# Nanobody substitutions at the surface of a bacterial SPOR domain-containing protein

The surface covered by the nanobody in this study belonged to a bacterial SPOR domain-containing protein. It took in one face of a helix, parts of neighbouring strands, and loops that included both ends of the chain, and it mixed aromatic and aliphatic side chains with charged ones. All structures and outcomes reported here came from computation, and no affinity was measured.

Target sequence: MPDTSKIINGKKFMWDFVIYESKKEAQDLMQKFKDDGFEVELIEEENKYLLYTRRVVTEIVVEGEAPV

Starting nanobody sequence: EVQLQASGGGLVQAGGSLRLSCAASGSTSDIQVRAWYRQSPGKERELVAKSALLVKKYADSVKGRFTISNDAAKNTVDLQMNSLKPEDTAVYYCNAILVIMSDYNDIVYDVWGQGTQVTVSS

The two are predicted to dock like this:
């Protein structure tokens, strides 16, 4: 199973939980993520494609809580 | 914590329809994936449908017949099953994956509901 998160350029990204068989499909989804306000990185592993995303927040956000 | 409750199973004739529902309770804001799996006797549990943020995926055997949908107001994930076949007979399980991200560690919760039996007669 792919890593659930990665540090990319000093920022934490989360896997979108989809394995793409086509680079074209992955790139199309990357654009959709960007349009929806995410930073997104494409990682190729063993001829499969993974998207790692991070939500870009431009306003004050309520702090999340640690898990119980 | 999150708990899942599946419902909607039953006996139906081939060609019929059923709608499964999976209600989530507790702190659901960290859910990243909701899914339905099924398991037939003597077989391994298999993915039926997965709903991630922007993408829904289906097993090839159910494409065009099953539809996964989320209802944020009810905190449910439903599986609409149409054109049912005897080979769809199985125990269906709902699943949620939660991720709590921190600076150094992610905490992943893999949560399962109890199964609901679907039986399709010919």
């Amino acid at each position: 199973m792919p890593d659930t998160s990665k540090i990319i350029n000093g920022k934490k990204f989360m896997w979108d939980f989809v394995i793409y068989e086509s680079k074209k499909e992955a790139q199309d989804l990357m654009q959709k993520f960007k349009d929806d306000g995410f930073e997104v990185e494409l990682i190729e592993e063993e001829n499969k494609y993974l998207l790692y995303t991070r939500r870009v927040v431009t306003e004050i956000v309520v702090e999340g809580e640690a898990p119980v | 914590e999150v708990q899942l409750q599946a419902s909607g199973g039953g006996l139906v004739q081939a060609g019929g329809s059923l709608r499964l529902s999976c209600a989530a309770s507790g702190s659901t804001s960290d859910i990243q994936v909701r899914a339905w799996y099924r398991q037939s006797p003597g077989k391994e549990r298999e993915l039926v449908a997965k709903s991630a943020l922007l993408v829904k995926k289906y097993a090839d055997s159910v494409k065009g017949r099953f539809t996964i949908s989320n209802d944020a107001a009810k905190n449910t994930v439903d599986l609409q099953m149409n054109s049912l076949k005897p080979e769809d007979t199985a125990v269906y399980y709902c699943n949620a994956i939660l991720v709590i991200m921190s600076d150094y560690n992610d905490i992943v919760y893999d949560v399962w509901g109890q199964g609901t039996q679907v039986t399709v007669s010919s």

Residues were numbered sequentially along each chain, without an antibody numbering scheme. Each variant was built on, and compared with, the best design up to that point, termed the reference. The first reference was the starting nanobody, which could not be placed on the target with confidence.

## Tyr104Met/Asp106Glu

These CDR3 substitutions replaced an aromatic ring with a flexible thioether and lengthened an acidic side chain. Neither original residue had assignable contacts. The variant's predicted engagement with the target remained about steady. Its placement was still uncertain, and it was not adopted.

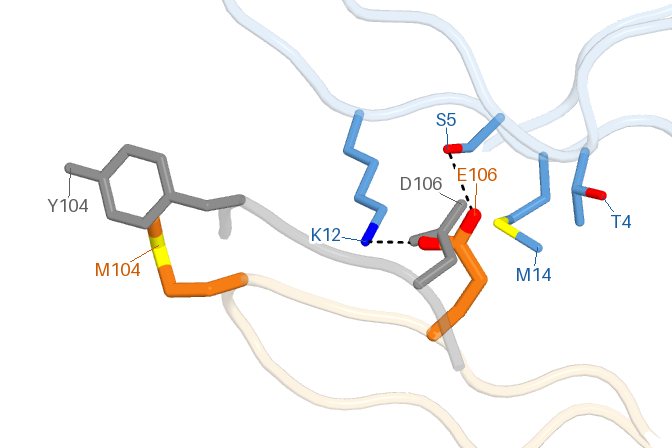
Tyr104Met/Asp106Glu near target Thr4, Ser5, Lys12 and Met14, with old side chains in gray, new ones in orange and target residues in blue. In every panel, a dashed line is a polar contact in that particular model; the discussion ignores those that don't recur across predictions.

## Ser102Ile/Asp106Ser

Two CDR3 residues with no established partners were changed, adding hydrophobic bulk at one site and removing a charge at the other. Introduced together, the substitutions compromised the predicted affinity and were discarded. No reliable pose emerged to explain the decline.

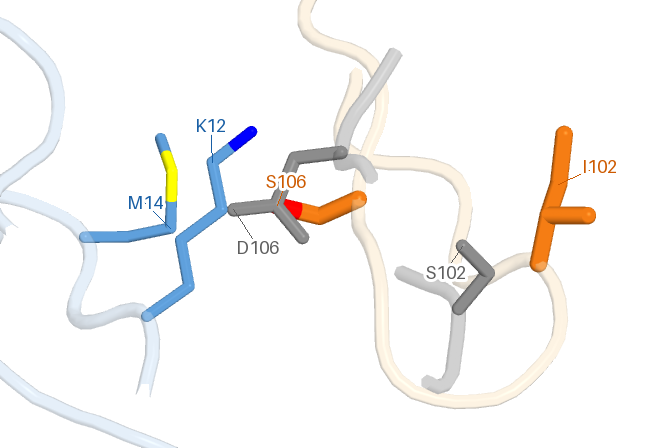
Ser102Ile/Asp106Ser near target Lys12 and Met14, with the old binder superimposed on the new pose.

## Leu53Phe

Leu53 in CDR2, whose contacts were likewise undefined, became a larger, aromatic residue. The predicted affinity conferred by Leu53Phe roughly equalled that of the reference. The ring did not settle the binding mode, and leucine was retained.

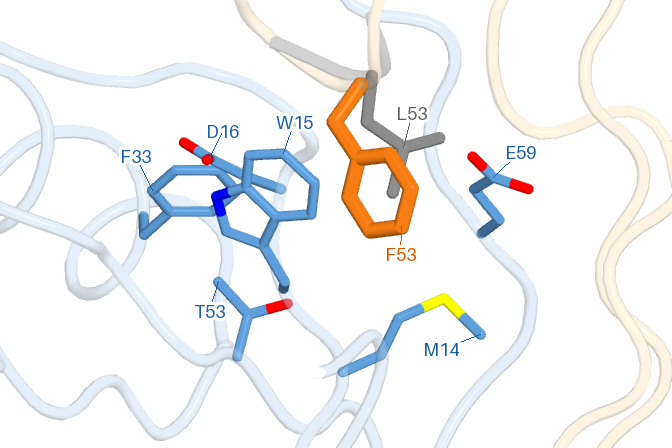
Leu53Phe with target Met14, Trp15, Asp16 and Phe33 among the residues drawn, and the old binder superimposed on the new pose.

## Ile100Leu/Met101Glu

This pair exchanged one branched side chain for its isomer and added a negative charge to CDR3, at positions with no known contacts. Modelled engagement with the target was essentially unchanged. The pose remained unresolved, and the starting design stayed the reference.

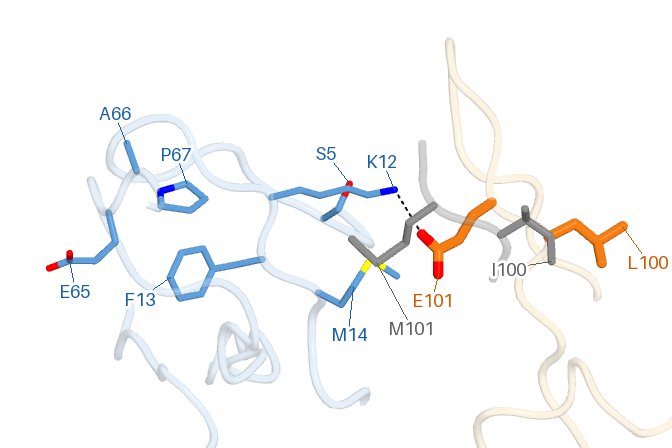
Ile100Leu/Met101Glu with target Ser5, Lys12, Met14 and Pro67 among the residues drawn.

## Leu54Tyr

Leu54 in CDR2, which had no assignable partner, was replaced by tyrosine. The substitution improved the predicted affinity, and the variant became the reference.

A confident pose now appeared. Tyr54 lay against Leu29, Lys32, Phe33 and Asp36 of the target helix and formed a hydrogen bond with Asp36. Tyrosine probably suited this site because its ring could cover nonpolar surface while its hydroxyl reached an acidic neighbour.

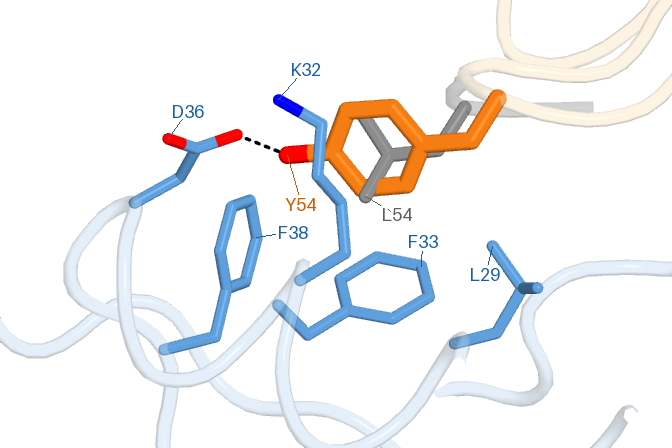
Leu54Tyr beside target Leu29, Lys32, Phe33, Asp36 and Phe38.

## Ser102Val/Asp106Asn

In CDR3, the backbone of Ser102 was hydrogen-bonded to target Lys12, while Asp106 formed a salt bridge with that lysine and a hydrogen bond with target Ser5. The predicted affinity conferred by Ser102Val/Asp106Asn trailed that of the reference, which was kept.

Val102 had no persistent contact, and Asn106 only rested against target Met14. Elsewhere, the binder's Gln32 and Val55 lost packing while its Lys57 and Val108 gained some. Neutral asparagine cannot form a salt bridge, a plausible cause of the decline, although valine may have contributed.

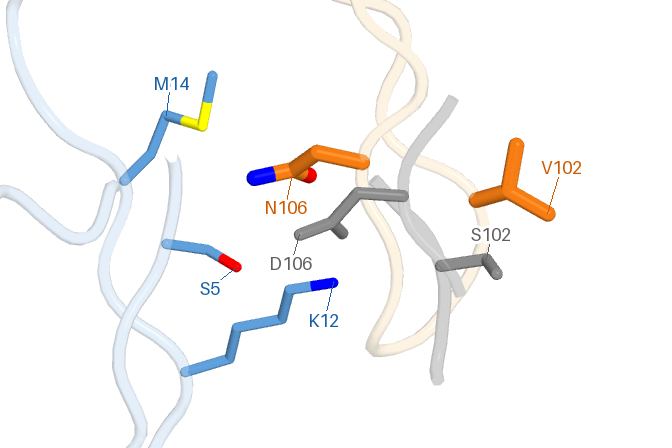
Ser102Val/Asp106Asn near target Ser5, Lys12 and Met14.

## Leu53Arg/Tyr54Pro

Both substitutions lay in CDR2, where Leu53 grazed target Phe33 and Phe38, and Tyr54 covered the helix and bonded to target Asp36. Predicted engagement faded sharply, and the variant was rejected.

No dependable pose remained. Proline removed the aromatic ring and hydroxyl and constrained the backbone, while arginine brought charge to a position near two phenylalanines. Either could have disrupted the interface.

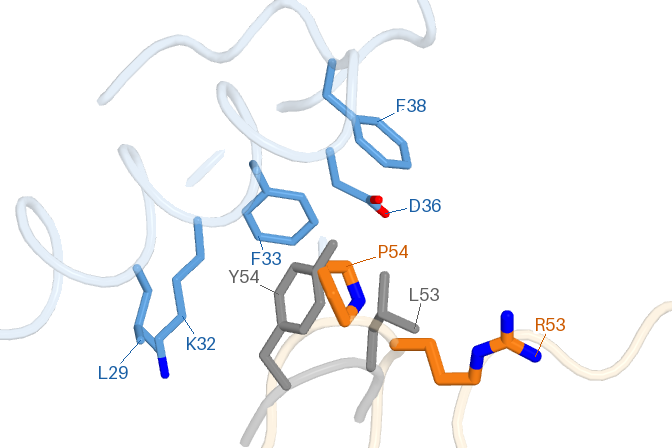
Leu53Arg/Tyr54Pro with target Leu29, Lys32, Phe33, Asp36 and Phe38.

## Leu53Gly/Met101Tyr

Here the lightly contacting Leu53 lost its side chain, and Met101, which lay against target Lys12 and Met14, became aromatic. Together the substitutions gave a higher predicted affinity, and both were carried forward.

Gly53 only brushed target Asp16, whereas Tyr101 kept methionine's partners and added target Ser5. The binder's Ala52 reached target Phe17, and its Asp106 bonded to target Thr4. A few contacts disappeared, including a salt bridge from binder Lys57 to target Glu25. The broader ring may have filled its site better, or glycine may have let CDR2 settle closer.

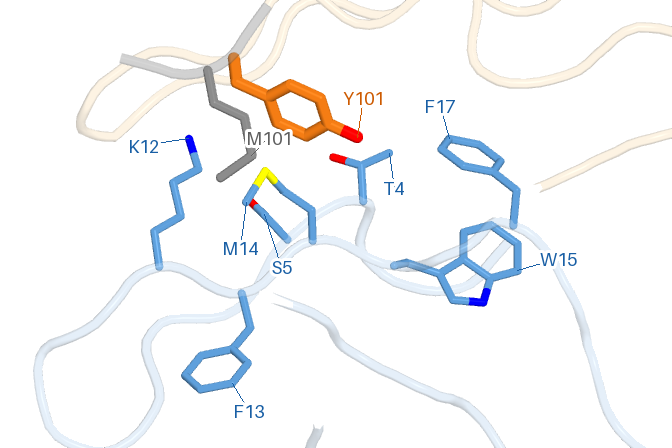
Met101Tyr with target Ser5, Lys12, Met14 and Phe17 among the residues drawn.

## Gln32Tyr/Ile97Trp

Gln32 in CDR1 and Ile97 in CDR3 both touched target Phe17, and both were made aromatic. The predicted affinity fell below that of the reference, so neither change was kept.

Tyr32 still met Phe17, but Trp97 contacted target Met1 instead. The binder's Val108 gained target Thr4, and its Tyr101 lost target Lys12. This rearrangement suggested that the space around Phe17 could not hold both larger side chains.

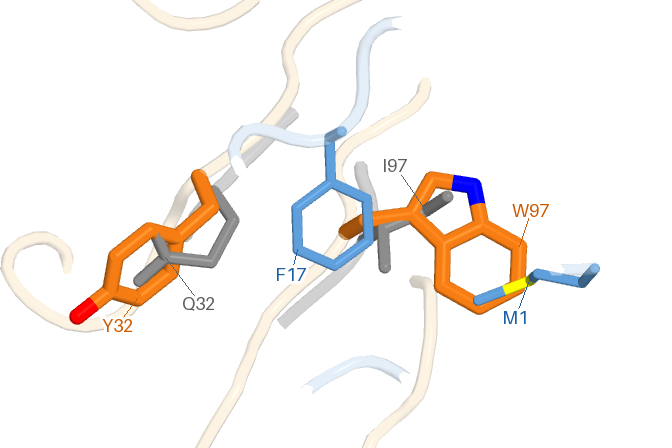
Gln32Tyr/Ile97Trp near target Met1 and Phe17.

## Lys50Arg

Lys50 in CDR2 formed a hydrogen bond with the backbone of target Phe17, and its replacement preserved the positive charge. Predicted engagement intensified greatly, making this variant the reference.

Arg50 made the same bond, and the only other change was that binder Val55 lost contact with target Leu29. The contacts therefore did not explain the large gain. The guanidinium group, with its longer reach and several donors, may have met the backbone carbonyl with better geometry.

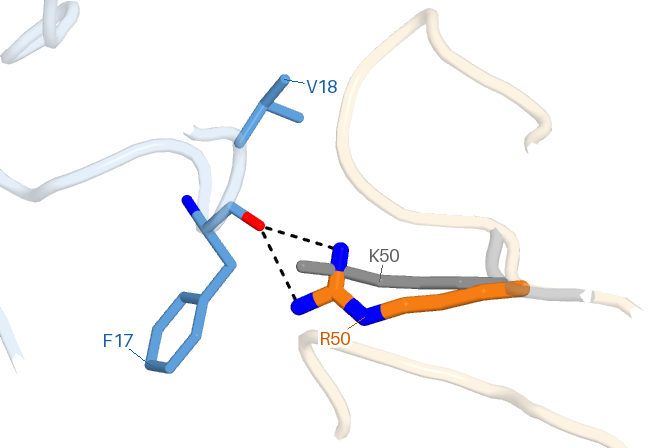
Lys50Arg beside target Phe17 and Val18.

## Tyr54Phe/Val55Arg

This variant removed the hydroxyl from Tyr54, the partner of target Asp36, and placed a charge at Val55, which rested on target Val18 and Tyr20. The pair severely compromised the predicted affinity and was set aside.

The binder could no longer be placed reliably. Phenylalanine could not supply the hydrogen bond, and arginine was probably ill suited to valine's hydrophobic site, but the two effects could not be separated.

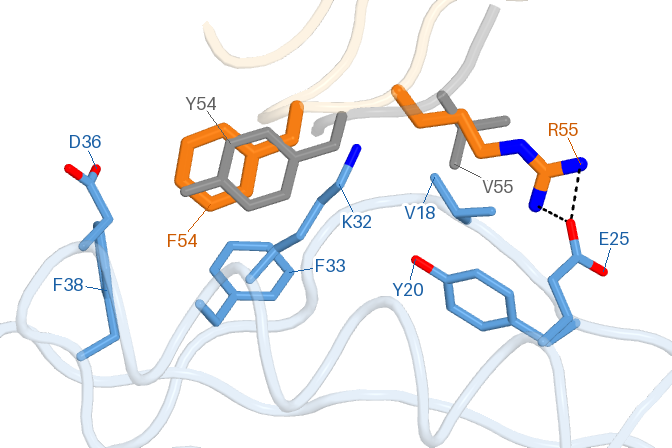
Tyr54Phe/Val55Arg with target Val18, Tyr20, Phe33 and Asp36 among the residues drawn.

## Val33Ala/Tyr101Gln

Val33 in CDR1 packed against target Phe17, and Tyr101 spanned target Ser5, Lys12 and Met14. The predicted affinity conferred by Val33Ala/Tyr101Gln lagged far behind that of the reference, which stood.

The pose again became uncertain. Both substitutions removed nonpolar surface, so the binder may have lost support at two sites at once.

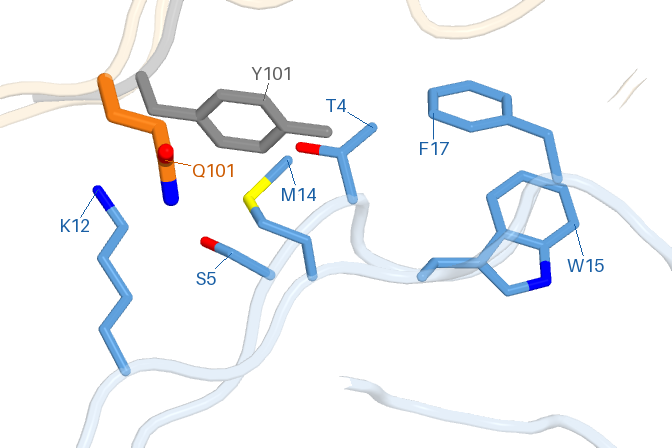
Tyr101Gln with target Ser5, Lys12, Met14 and Phe17 among the residues drawn.

## Ser102Glu

Ser102, bonded through its backbone to target Lys12, was given a longer, acidic side chain. Engagement with the target was predicted to remain about level, and serine was retained.

Glu102 preserved the bond but formed no salt bridge with the lysine. Because the interaction used the main chain, the side chain apparently mattered little in this exchange.

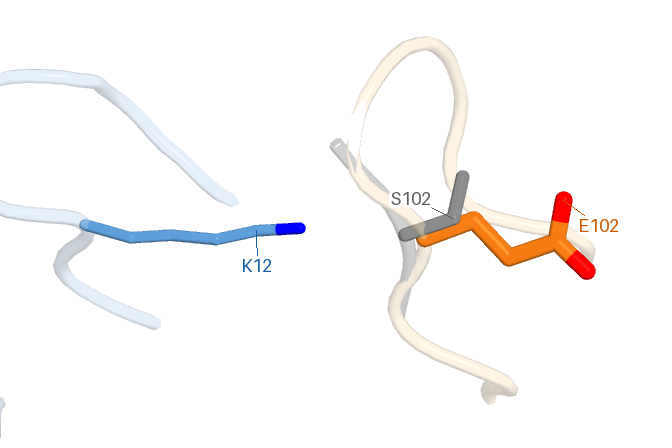
Ser102Glu beside target Lys12.

## Tyr54Ile/Ser102Phe

Tyr54, with its helix packing and hydrogen bond, became aliphatic, while Ser102, the backbone partner of target Lys12, became aromatic. These substitutions greatly lowered the predicted affinity and were not adopted.

Phe102 kept the backbone bond, but Ile54 touched only target Leu29, giving up Lys32, Phe33 and Asp36. Other contacts shifted, with binder Val55 moving from target Tyr20 to Leu29 and binder Asp106 losing its bond to the backbone of target Ser5. Reduced coverage of the helix was the likelier cause, though it was not isolated.

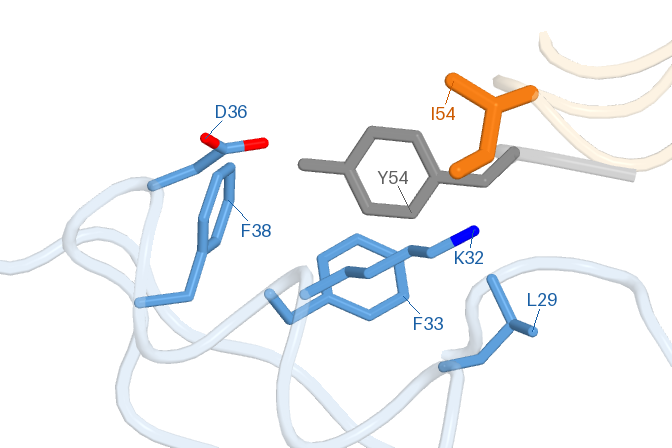
Tyr54Ile beside target Leu29, Lys32, Phe33, Asp36 and Phe38.

## Tyr54Asp/Val55Met

Tyr54 on the target helix became acidic, and Val55, against target Val18 and Tyr20, became longer and unbranched. The predicted affinity trailed far behind that of the reference, and the variant was dropped.

No credible pose survived. Aspartate lacked the ring and could have been repelled by target Asp36, while the effect of methionine remained unknown.

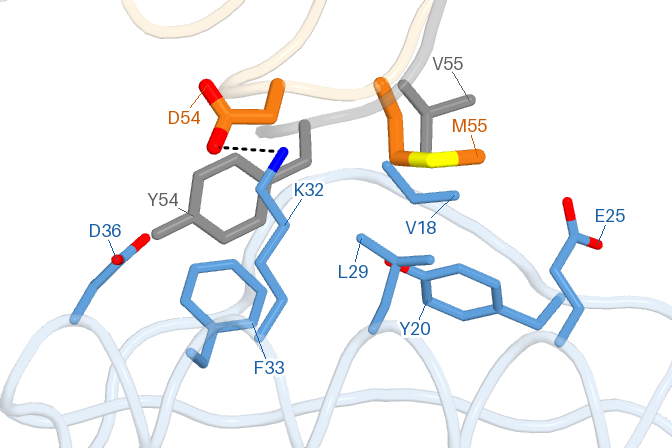
Tyr54Asp/Val55Met with target Val18, Tyr20, Leu29 and Asp36 among the residues drawn.

## Gln32Arg/Lys57Arg

Gln32 in CDR1 lay against target Phe17, whereas Lys57 in CDR2 had no lasting contact. With arginine at both positions, predicted engagement strengthened, and the variant became the reference.

Arg32 kept Phe17 and added hydrogen bonds to the backbones of target Trp15 and Val68. Arg57 bonded to the backbone of target Ile19 and formed a salt bridge with target Glu25, and binder Val55 regained target Leu29. Both arginines found polar partners, so either or both may have produced the gain.

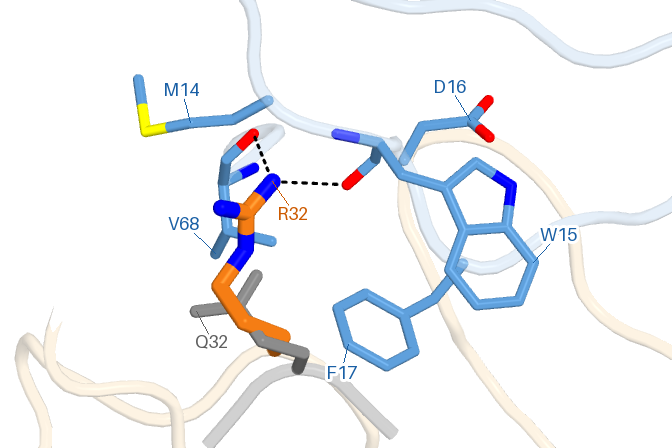
Gln32Arg near target Met14, Trp15, Asp16, Phe17 and Val68.

## The resulting nanobody

The best design overall carried Gln32Arg/Lys50Arg/Leu53Gly/Leu54Tyr/Lys57Arg/Met101Tyr. Its interface was modelled with confidence, and its predicted binding far surpassed that of the starting nanobody.

Final nanobody sequence: EVQLQASGGGLVQAGGSLRLSCAASGSTSDIRVRAWYRQSPGKERELVARSAGYVKRYADSVKGRFTISNDAAKNTVDLQMNSLKPEDTAVYYCNAILVIYSDYNDIVYDVWGQGTQVTVSS

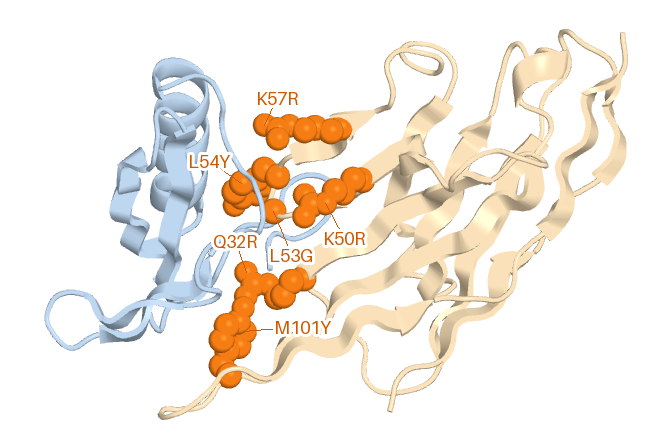
The final complex, with the target in pale blue, the binder in pale orange and side chains that differ from the start as orange spheres.

## What the target favored

The predictions favored a tyrosine at binder position 54, covering target Leu29, Lys32, Phe33 and Pro67 and bonding to Asp36, with a small hydrophobic Val55 against target Val18, Tyr20 and Leu29. Target Phe17 formed a second centre, surrounded by the binder's compact Val33, Ala52, Ile97 and Val99 and by Arg32.

Exposed target backbone was best served by long hydrogen-bond donors. Arginine at binder position 50 had the clearest support, while arginines at 32 and 57 were favored as a pair, the latter also meeting target Glu25. In CDR3, the models favored Tyr101 against target Ser5, Lys12 and Met14, and an acidic Asp106 engaging target Thr4, Ser5 and Lys12. Position 102 contributed its backbone and tolerated glutamate, and position 53 needed no side chain.

The changes to avoid were replacing Tyr54, putting arginine at 55, neutralizing Asp106, crowding target Phe17 with large rings, and trimming Val33 and Tyr101. Each was tested only in a double substitution, so the predictions argued against those combinations more firmly than against any single change.